Minibinder design against an L,D-transpeptidase catalytic domain

The target was an L,D-TPase catalytic domain-containing protein from Pseudomonadota; enzymes of this family cross-link the bacterial cell wall. The binder was a 63-residue minibinder.

Target sequence: MRNRCSRPLSVQHLLAAAWLAAGVLAGPAVHAESVAAATATATPVAAHRFPAKSPSAALQPRRLADFGGTPVSAGVREVANWAFYTGDNQGRAVVILDKQAATVYAFDARGKLVASAPALVGLTVGDDTAPGVGDKPLAEVRDDEKTTPAGRFVAVPGWDDSGVDVVWIDYAGAVAMHRVIDKVRAERRPERLASPNAADRRISFGCINLPIPFYEQVLSPTVRQSGAIVYVLPETRSPREVFHSWDVTDPAAHPPA

Starting binder sequence: MMTIDEMWERLMRYADEHGNEELKRLLYRVRKRKDDDDLRYIFTRMLEDIDEGFVVIRRRPLY

Co-folded model of the target and the binder:
């Protein structure tokens, strides 16, 4: 499980997503305060040090995402373009999870798609966290509570109870992005993650499981160096309802001044 | 290169200095359950986070 490849496997095809090691500096900025690990409901996520080097939204040209020819769903395209056009990401990198395709997309802070990967998502179609689900023993979590919530999340690096690093998106709901696990063989998570069929990648209790190289070489360094906003696309509502987004490439869709 | 024992001592000192009993419980748990390769990885990453001002942890993810 902790196979850190010191030789990144960068495979670049004409239109293929690339896995890149983020070996580039990102000027750090803000000192974090400690995250208190006090109670099951504690939410003391300290302000972590994030790279501060972002042009302000007022100084940066309005821009669209650059997909590099990678096909993406209409929802991914619309939300990515909206985020970079409006500056909703506040100068951080952007990560988008398309739950219907069970695919994650990572963009740098300037809007370029730098990698994509399959993901495991919650077993059950749904966009809301069941109340209290993060506080239950896993054996008590019902199937209908195994949803990956939709929403806009500030990614926070952190740790699980076993000392393994994760990226929290909804700390209070116990939802993280993390390496694919294989602790319950009957779930066959590594095999499901390798499936080309998105329906096979619905298995988690709500967390987002990622290929180990993508987590280690793309997600974790991006969050720690640039910060990231994670947009989890809804599957029972529209992105417009969840993010108050719109199709910025359609002039008729822009809100009135 | 720090040994596992050296990293352990530094992490325990950090936890003591900050009154972080949750970190101490986590450190004992992982040391009991993980092999040396896993411990080296985990402790190195924790020390890197502490040095960068990130705060260590708390929660069981849903997975």
């Amino acid at each position: 499980m902790r196979n850190r490849c010191s030789r990144p496997l960068s495979v670049q095809h004409l239109l293929a997503a690339a896995w890149l090691a983020a070996g580039v500096l990102a000027g750090p900025a803000v000192h974090a305060e400690s995250v208190a690990a006090a109670t099951a409901t504690a939410t003391p996520v300290a302000a972590h040090r994030f790279p501060a080097k972002s042009p302000s939204a007022a100084l940066q040209p309005r821009r669209l995402a650059d997909f590099g020819g990678t096909p993406v769903s209409a929802g991914v395209r619309e939300v990515a373009n909206w985020a970079f056009y409006t500056g909703d990401n506040q100068g951080r990198a952007v990560v988008i999870l398309d739950k219907q395709a069970a695919t994650v997309y990572a963009f740098d802070a300037r809007g370029k798609l730098v990698a994509s990967a399959p993901a495991l998502v919650g077993l059950t179609v749904g966009d809301d966290t069941a109340p209290g689900v993060g506080d239950k023993p896993l054996a008590e979590v019902r199937d209908d509570e195994k949803t990956t919530p939709a929403g806009r999340f500030v990614a926070v690096p952190g740790w699980d109870d076993s000392g393994v690093d994760v990226v929290w998106i909804d700390y209070a709901g116990a939802v993280a992005m993390h390496r694919v696990i294989d602790k319950v063989r009957a779930e066959r998570r590594p095999e499901r993650l390798a499936s080309p069929n998105a329906a096979d990648r619905r298995i988690s209790f709500g967390c987002i499981n990622l290929p180990i190289p993508f987590y280690e070489q793309v997600l974790s360094p991006t969050v720690r160096q640039s910060g990231a906003i994670v947009y989890v696309l809804p599957e029972t509502r529209s992105p417009r309802e969840v993010f108050h987004s719109w199709d910025v490439t359609d002039p008729a869709a822009h809100p009135p001044a | 290169m720090m040994t596992i024992d050296e990293m352990w001592e530094r992490l325990m000192r950090y936890a003591d200095e900050h009154g972080n009993e949750e970190l101490k419980r986590l450190l004992y748990r992982v040391r009991k359950r993980k092999d040396d390769d896993d411990l080296r990885y985990i402790f190195t990453r924790m020390l890197e986070d502490i040095d960068e001002g990130f705060v260590v942890i708390r929660r069981r993810p849903l997975y």

In the starting design, two binder helices and the C-terminal loop held the target. Helix 2 lay near target Asp161 to Gly163. Helix 3 sat over target Trp159, with binder Arg45 facing Asp165 and binder Asp49 facing Arg224. The loop, from about residue 54 to the end, ran past target Trp168, Tyr171 and Ala174. There, binder Arg59 paired with Asp135, and binder Leu62 rested on a greasy patch of Val133, Ala174 and Phe205. The structures and the effects on binding described here were all computed by a predictive model; none was measured in a laboratory.

1. The binder was altered by proline in place of Ile57 and histidine in place of Arg58, neighbours in the C-terminal loop. Its predicted grip on the target was thereby tightened, and both swaps entered the parent sequence. Ile57 had only grazed the target, whereas Pro57 lay against Val156, Pro157, Trp168 and Tyr171, and its backbone hydrogen-bonded to Trp159 and Trp168. Arg58 had also made slight contact; His58 rested on Trp159, with a backbone bond to Tyr171. Compact rings probably suited this aromatic surface, but the pose shifted and the swaps were not separated.

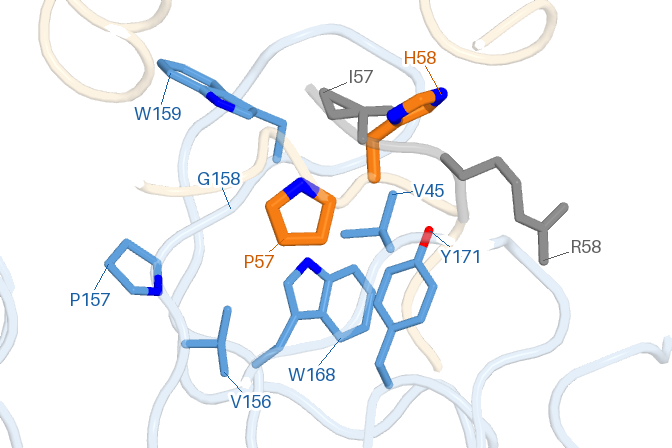
Proline in place of Ile57 and histidine in place of Arg58, old side chains gray and new ones orange, with target residues including Trp159, Trp168 and Tyr171 in blue. These views use one predicted model apiece and draw its polar contacts as dashes; the text counts only contacts that most of the models share.

2. As far as binding the target went, threonine in place of Ile42, tyrosine in place of Phe54 and asparagine in place of Val56 were together predicted to be neutral. The parent sequence stayed as it was. On helix 3, Thr42 rested on target Gly163, which Ile42 had only brushed. In the loop, Tyr54 stayed on Pro157 and its side chain bonded to the backbone of Arg224, while Asn56 kept its place on Trp159. The added polar contacts may have been offset by the loss of greasy surface.

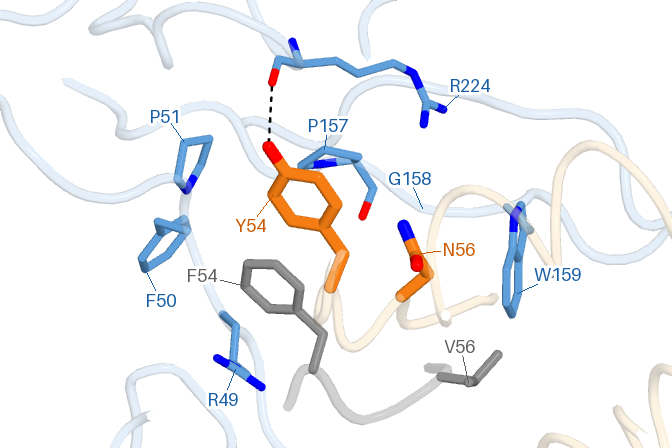
Tyrosine in place of Phe54 and asparagine in place of Val56, with target Pro157, Trp159 and Arg224 among the residues drawn.

3. The substitution of arginine for Lys34, lysine for Arg60 and lysine for Leu62 was predicted to be neutral with respect to affinity for the target, so the parent sequence was kept. Arg34 moved to target Asn3. Lys60 held on to Leu138 and Asp161, pairing with the latter's charge, but gave up the side-chain bonds to the backbone of Gly134 and Lys136. Lys62 still covered Val133, Ala174 and Phe205. Lysine's long carbon chain may explain why that greasy patch tolerated it.

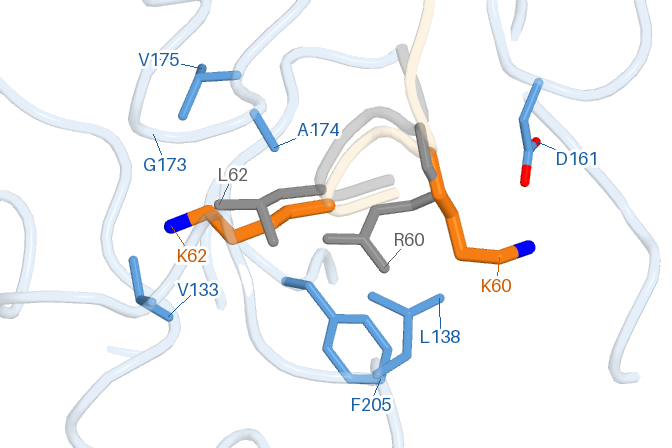
Lysine in place of Leu62 and of Arg60, with target Val133, Leu138, Asp161, Ala174 and Phe205 among the residues drawn.

4. Swapping in lysine for Leu26, glutamine for Tyr41 and arginine for Tyr63 was predicted to leave the binder a far weaker binder of the target. None was carried forward. In the parent sequence, Leu26 on helix 2 lay against target Asp161 and Ser162, Tyr41 on helix 3 made only glancing contact, and Tyr63 near the chain end bonded to Asp160 and rested on His178 and Ile181. The model gave no reliable pose for the candidate, so its new contacts are unknown. Loss of greasy and aromatic surface may have contributed, but the blame cannot be assigned to one swap.

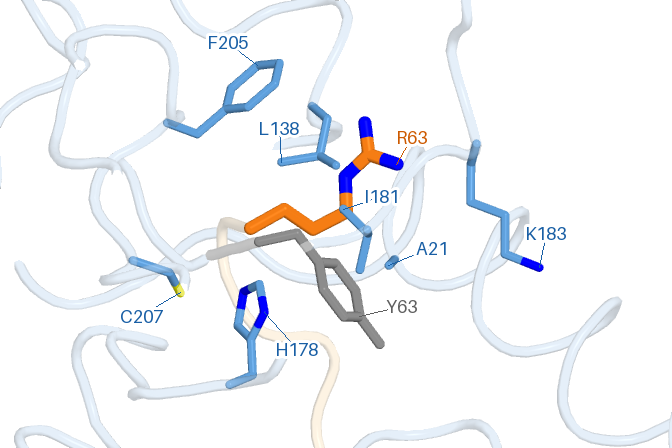
Arginine in place of Tyr63, with target Leu138, His178, Ile181, Lys183 and Phe205 among the residues drawn.

5. The binder was altered by glutamate in place of Asp35, serine in place of Arg45 and tyrosine in place of Arg59. Its predicted grip on the target was thereby loosened, and the parent sequence stood. Ser45, on helix 3, still touched Trp159 but could not pair with Asp165 as Arg45 had. In the loop, Tyr59 kept its packing on Trp168, Tyr171 and Ala174 and reached Asp135, but without a positive charge. Position 35 had barely met the target. Losing two positive charges that faced acidic residues is a likely cause.

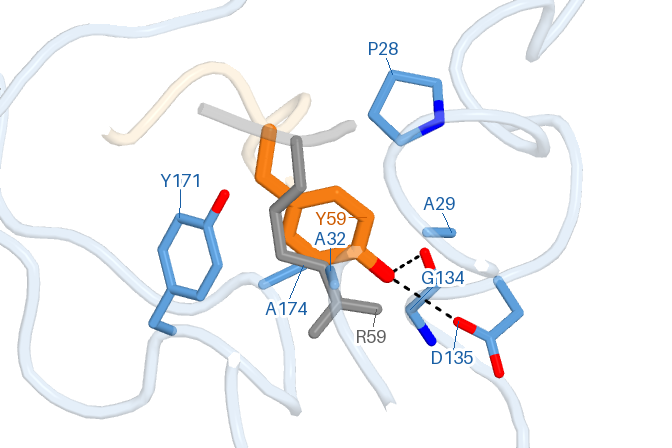
Tyrosine in place of Arg59, with target Gly134, Asp135, Tyr171 and Ala174 among the residues drawn.

6. As far as binding the target went, glutamate in place of Asp49, isoleucine in place of Val56 and phenylalanine in place of Leu62 were together predicted to be detrimental, and the parent sequence was retained. Asp49 had bonded to target Trp159 and paired with Arg224, Val56 had rested on Trp159, and Leu62 had covered the greasy patch. Where the replacements would sit could not be predicted with confidence. All three were larger, so crowding is possible.

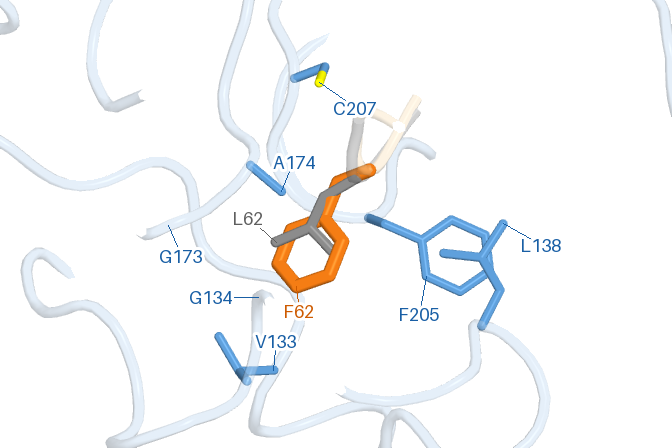
Phenylalanine in place of Leu62, with target Val133, Leu138, Ala174 and Phe205 among the residues drawn.

7. The substitution of tryptophan for Leu62 alone was predicted to reduce affinity for the target, and it was dropped. Trp62 kept the contacts with Val133, Ala174 and Phe205, and the backbone bonding to Ala174, while spreading onto Gly134, Leu138 and Val141. The neighbouring Arg60, however, lost its side-chain bond to the backbone of Gly134. The bulky ring may have cost more by disturbing its surroundings than it gained in contact.

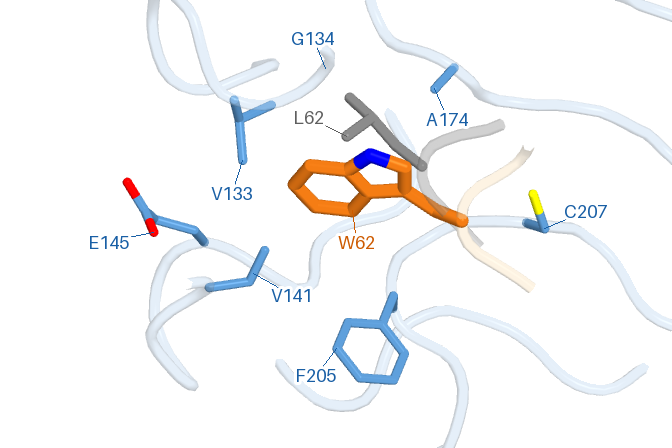
Tryptophan in place of Leu62, the old binder laid onto the new pose, with target Val133, Gly134, Val141, Ala174 and Phe205 among the residues drawn.

8. Swapping in asparagine for Glu22 and tryptophan for Arg29, both on helix 2, was predicted to leave the binder a weaker binder of the target. The parent sequence did not change. Glu22 had no steady contact to lose, while the side chain of Arg29 bonded to the backbone of Asp161. No dependable pose was available for the pair. Tryptophan lacks the positive charge that suits the neighbourhood of acidic Asp161, a plausible cause, though the swaps were not tested apart.

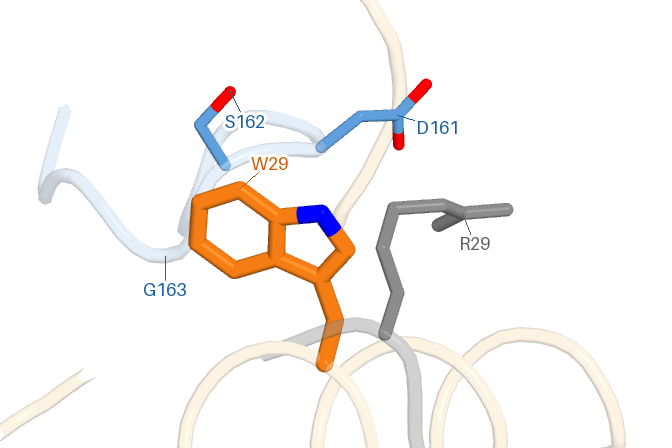
Tryptophan in place of Arg29, with target Asp161, Ser162 and Gly163 drawn.

9. The binder was altered by valine in place of Leu62 alone. Its predicted grip on the target was thereby loosened, and leucine stayed. Val62 left Val133, Ala174 and Phe205 for Asp160, Trp168, His178 and Cys207, and the backbone bonding to Ala174 disappeared. The pose shifted, and Pro57 and Pro61 lost contacts with Trp168. The shorter side chain was probably too small to fill leucine's place.

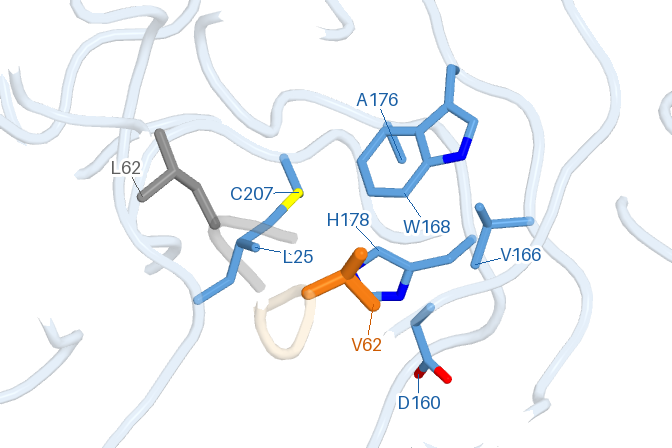
Valine in place of Leu62, the old binder laid onto the new pose, with target Asp160, Trp168, His178 and Cys207 among the residues drawn.

10. As far as binding the target went, arginine in place of Tyr63, now tried alone, was predicted to be beneficial, and it joined the parent sequence. Tyr63's bond to Asp160 and its packing on His178 gave way to packing on Leu138 and a salt bridge with Asp161; the backbone bonding to Phe205 remained. The opposite charge of Asp161 probably helped, although Lys183, also positive, lay close by. The large loss in candidate 4 therefore need not have come from this swap.

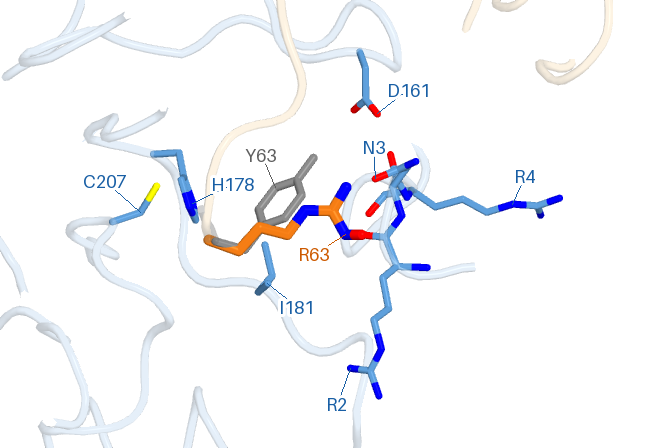
Arginine in place of Tyr63, with target Asp161, His178 and Ile181 among the residues drawn.

11. The substitution of proline for Leu62 alone was predicted to reduce affinity for the target by a large margin, and it was rejected. Pro62 abandoned Val133, Ala174 and Phe205 for Asp160, Trp168 and His178. The backbone bonding to Ala174 was lost, as was that between Pro57 and Trp159. Proline's short, stiff ring probably could not replace leucine on the greasy patch.

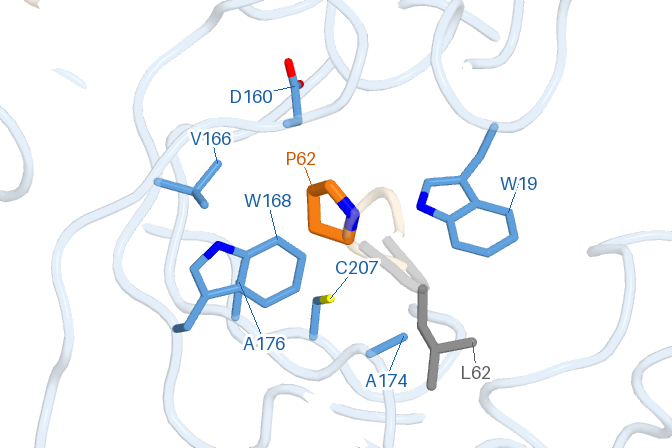
Proline in place of Leu62, the old binder laid onto the new pose, with target Asp160, Trp168 and Ala174 among the residues drawn.

12. Swapping in threonine for Arg33, valine for Ile50 and isoleucine for Leu62 was predicted to leave the binder a far weaker binder of the target, so the parent sequence held. Arg33 had no steady contact, Ile50 on helix 3 rested on Trp159, and Leu62 covered its usual patch. The candidate's own pose was too uncertain to read. A poorer fit of the reshaped greasy side chains is possible, but the three effects cannot be separated.

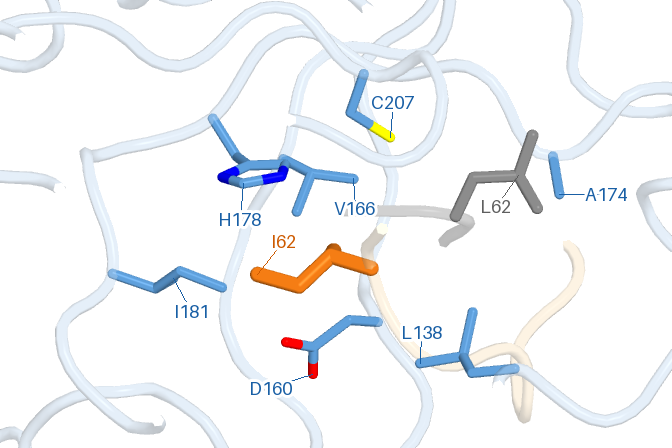
Isoleucine in place of Leu62, the variant laid onto the earlier design's pose, with target Leu138, Ala174 and Ile181 among the residues drawn.

13. The binder was altered by glutamate in place of Asp38, arginine in place of Glu52 and alanine in place of Arg63. Its predicted grip on the target was thereby tightened by a large margin, and all three swaps entered the parent sequence. Glu38 gained contact with Leu14. Arg52 gave up a salt bridge with target Arg49 for glancing contacts. Ala63 lost the pairing with Asp161 but kept the backbone bonding to Phe205. Elsewhere, Arg33 bonded to the backbone of Ser162 and Arg45 to Ser220. Relief from the like charge of Lys183 may have helped, but the contacts do not fully explain so large a gain.

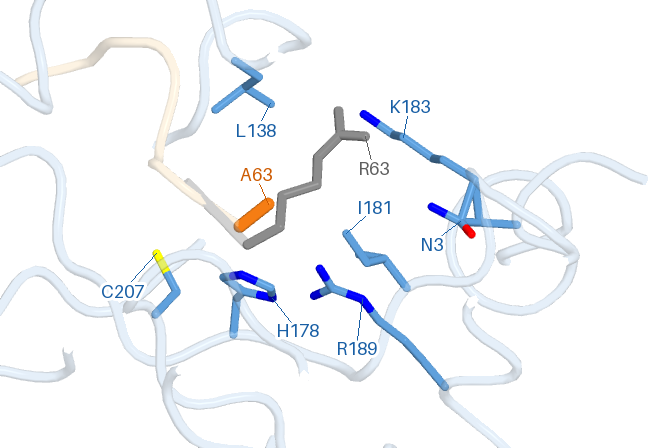
Alanine in place of Arg63, with target Leu138, Ile181 and Lys183 among the residues drawn.

14. As far as binding the target went, isoleucine in place of Leu62 and arginine in place of Ala63 were together predicted to be strongly detrimental, and neither was kept. Ile62 only brushed Tyr171, and Arg63 only grazed Met1 and Asp135. Arg59 lost its salt bridge with Asp135 and its bond to the backbone of Gly134. The new arginine may have competed with Arg59 for Asp135, though the pose shifted and the pair was not split.

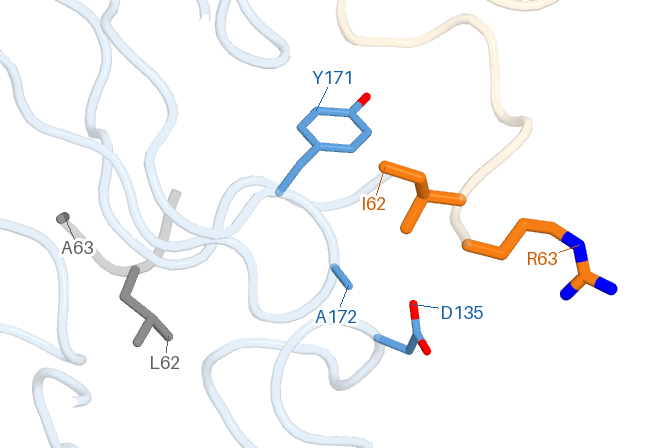
Isoleucine in place of Leu62 and arginine in place of Ala63, the old binder laid onto the new pose, with target Asp135, Tyr171 and Ala172 drawn.

15. The substitution of leucine for Ile50, lysine for Phe54 and methionine for Arg59 was predicted to reduce affinity for the target by a large margin, and the parent sequence was left alone. Ile50 had rested on Trp159, Phe54 on Pro157 and Arg224, and Arg59 had held Asp135 and several backbone positions. The replacements had no trustworthy pose. The charges offer a likely reason: methionine cannot pair with Asp135, and Lys54 would bring a like charge towards Arg224.

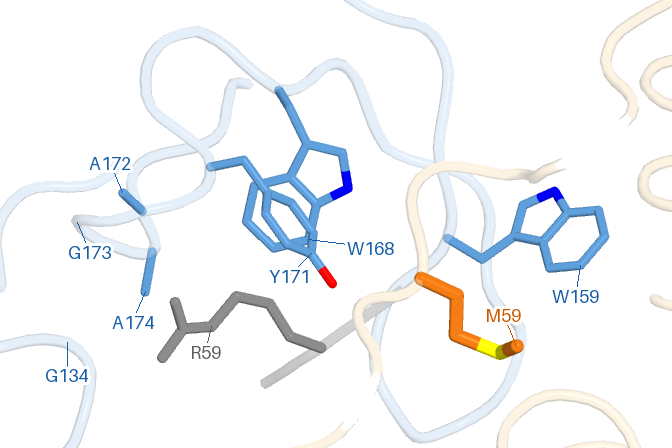
Methionine in place of Arg59, the variant laid onto the earlier design's pose, with target Gly134, Trp168, Tyr171 and Ala174 among the residues drawn.

The best design overall was therefore candidate 13, which also carried proline at 57 and histidine at 58 from candidate 1. It was predicted to bind far more strongly than the starting design.

Final binder sequence: MMTIDEMWERLMRYADEHGNEELKRLLYRVRKRKDDDELRYIFTRMLEDIDRGFVVPHRRPLA

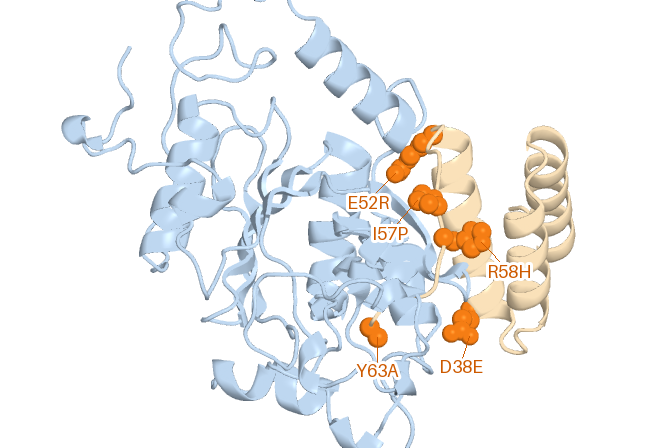
The whole final complex, target pale blue and binder pale orange, with the side chains that differ from the starting design as orange spheres.

What this target wants from a binder

The predictions favored leucine at binder position 62, against target Val133, Ala174 and Phe205. Tryptophan, valine and proline each did worse there on their own, and phenylalanine and isoleucine appeared only in losing groups. Lysine was tolerated alongside other swaps. At position 59, a positively charged arginine looked best for Asp135 and the nearby backbone, since both uncharged replacements came in losing groups. Arg45 facing Asp165, Arg29 by Asp161 and Asp49 facing Arg224 were also best left alone, though none was tested singly.

Around target Trp159, the predictions favored greasy side chains at positions 26 and 50, and proline with histidine at 57 and 58. Position 63 depended on its surroundings: arginine beat tyrosine when tried alone, yet alanine was part of the largest gain. The things to avoid were resizing Leu62, removing charges that face opposite charges, and placing a positive charge near Arg224 or Lys183 without a clear partner.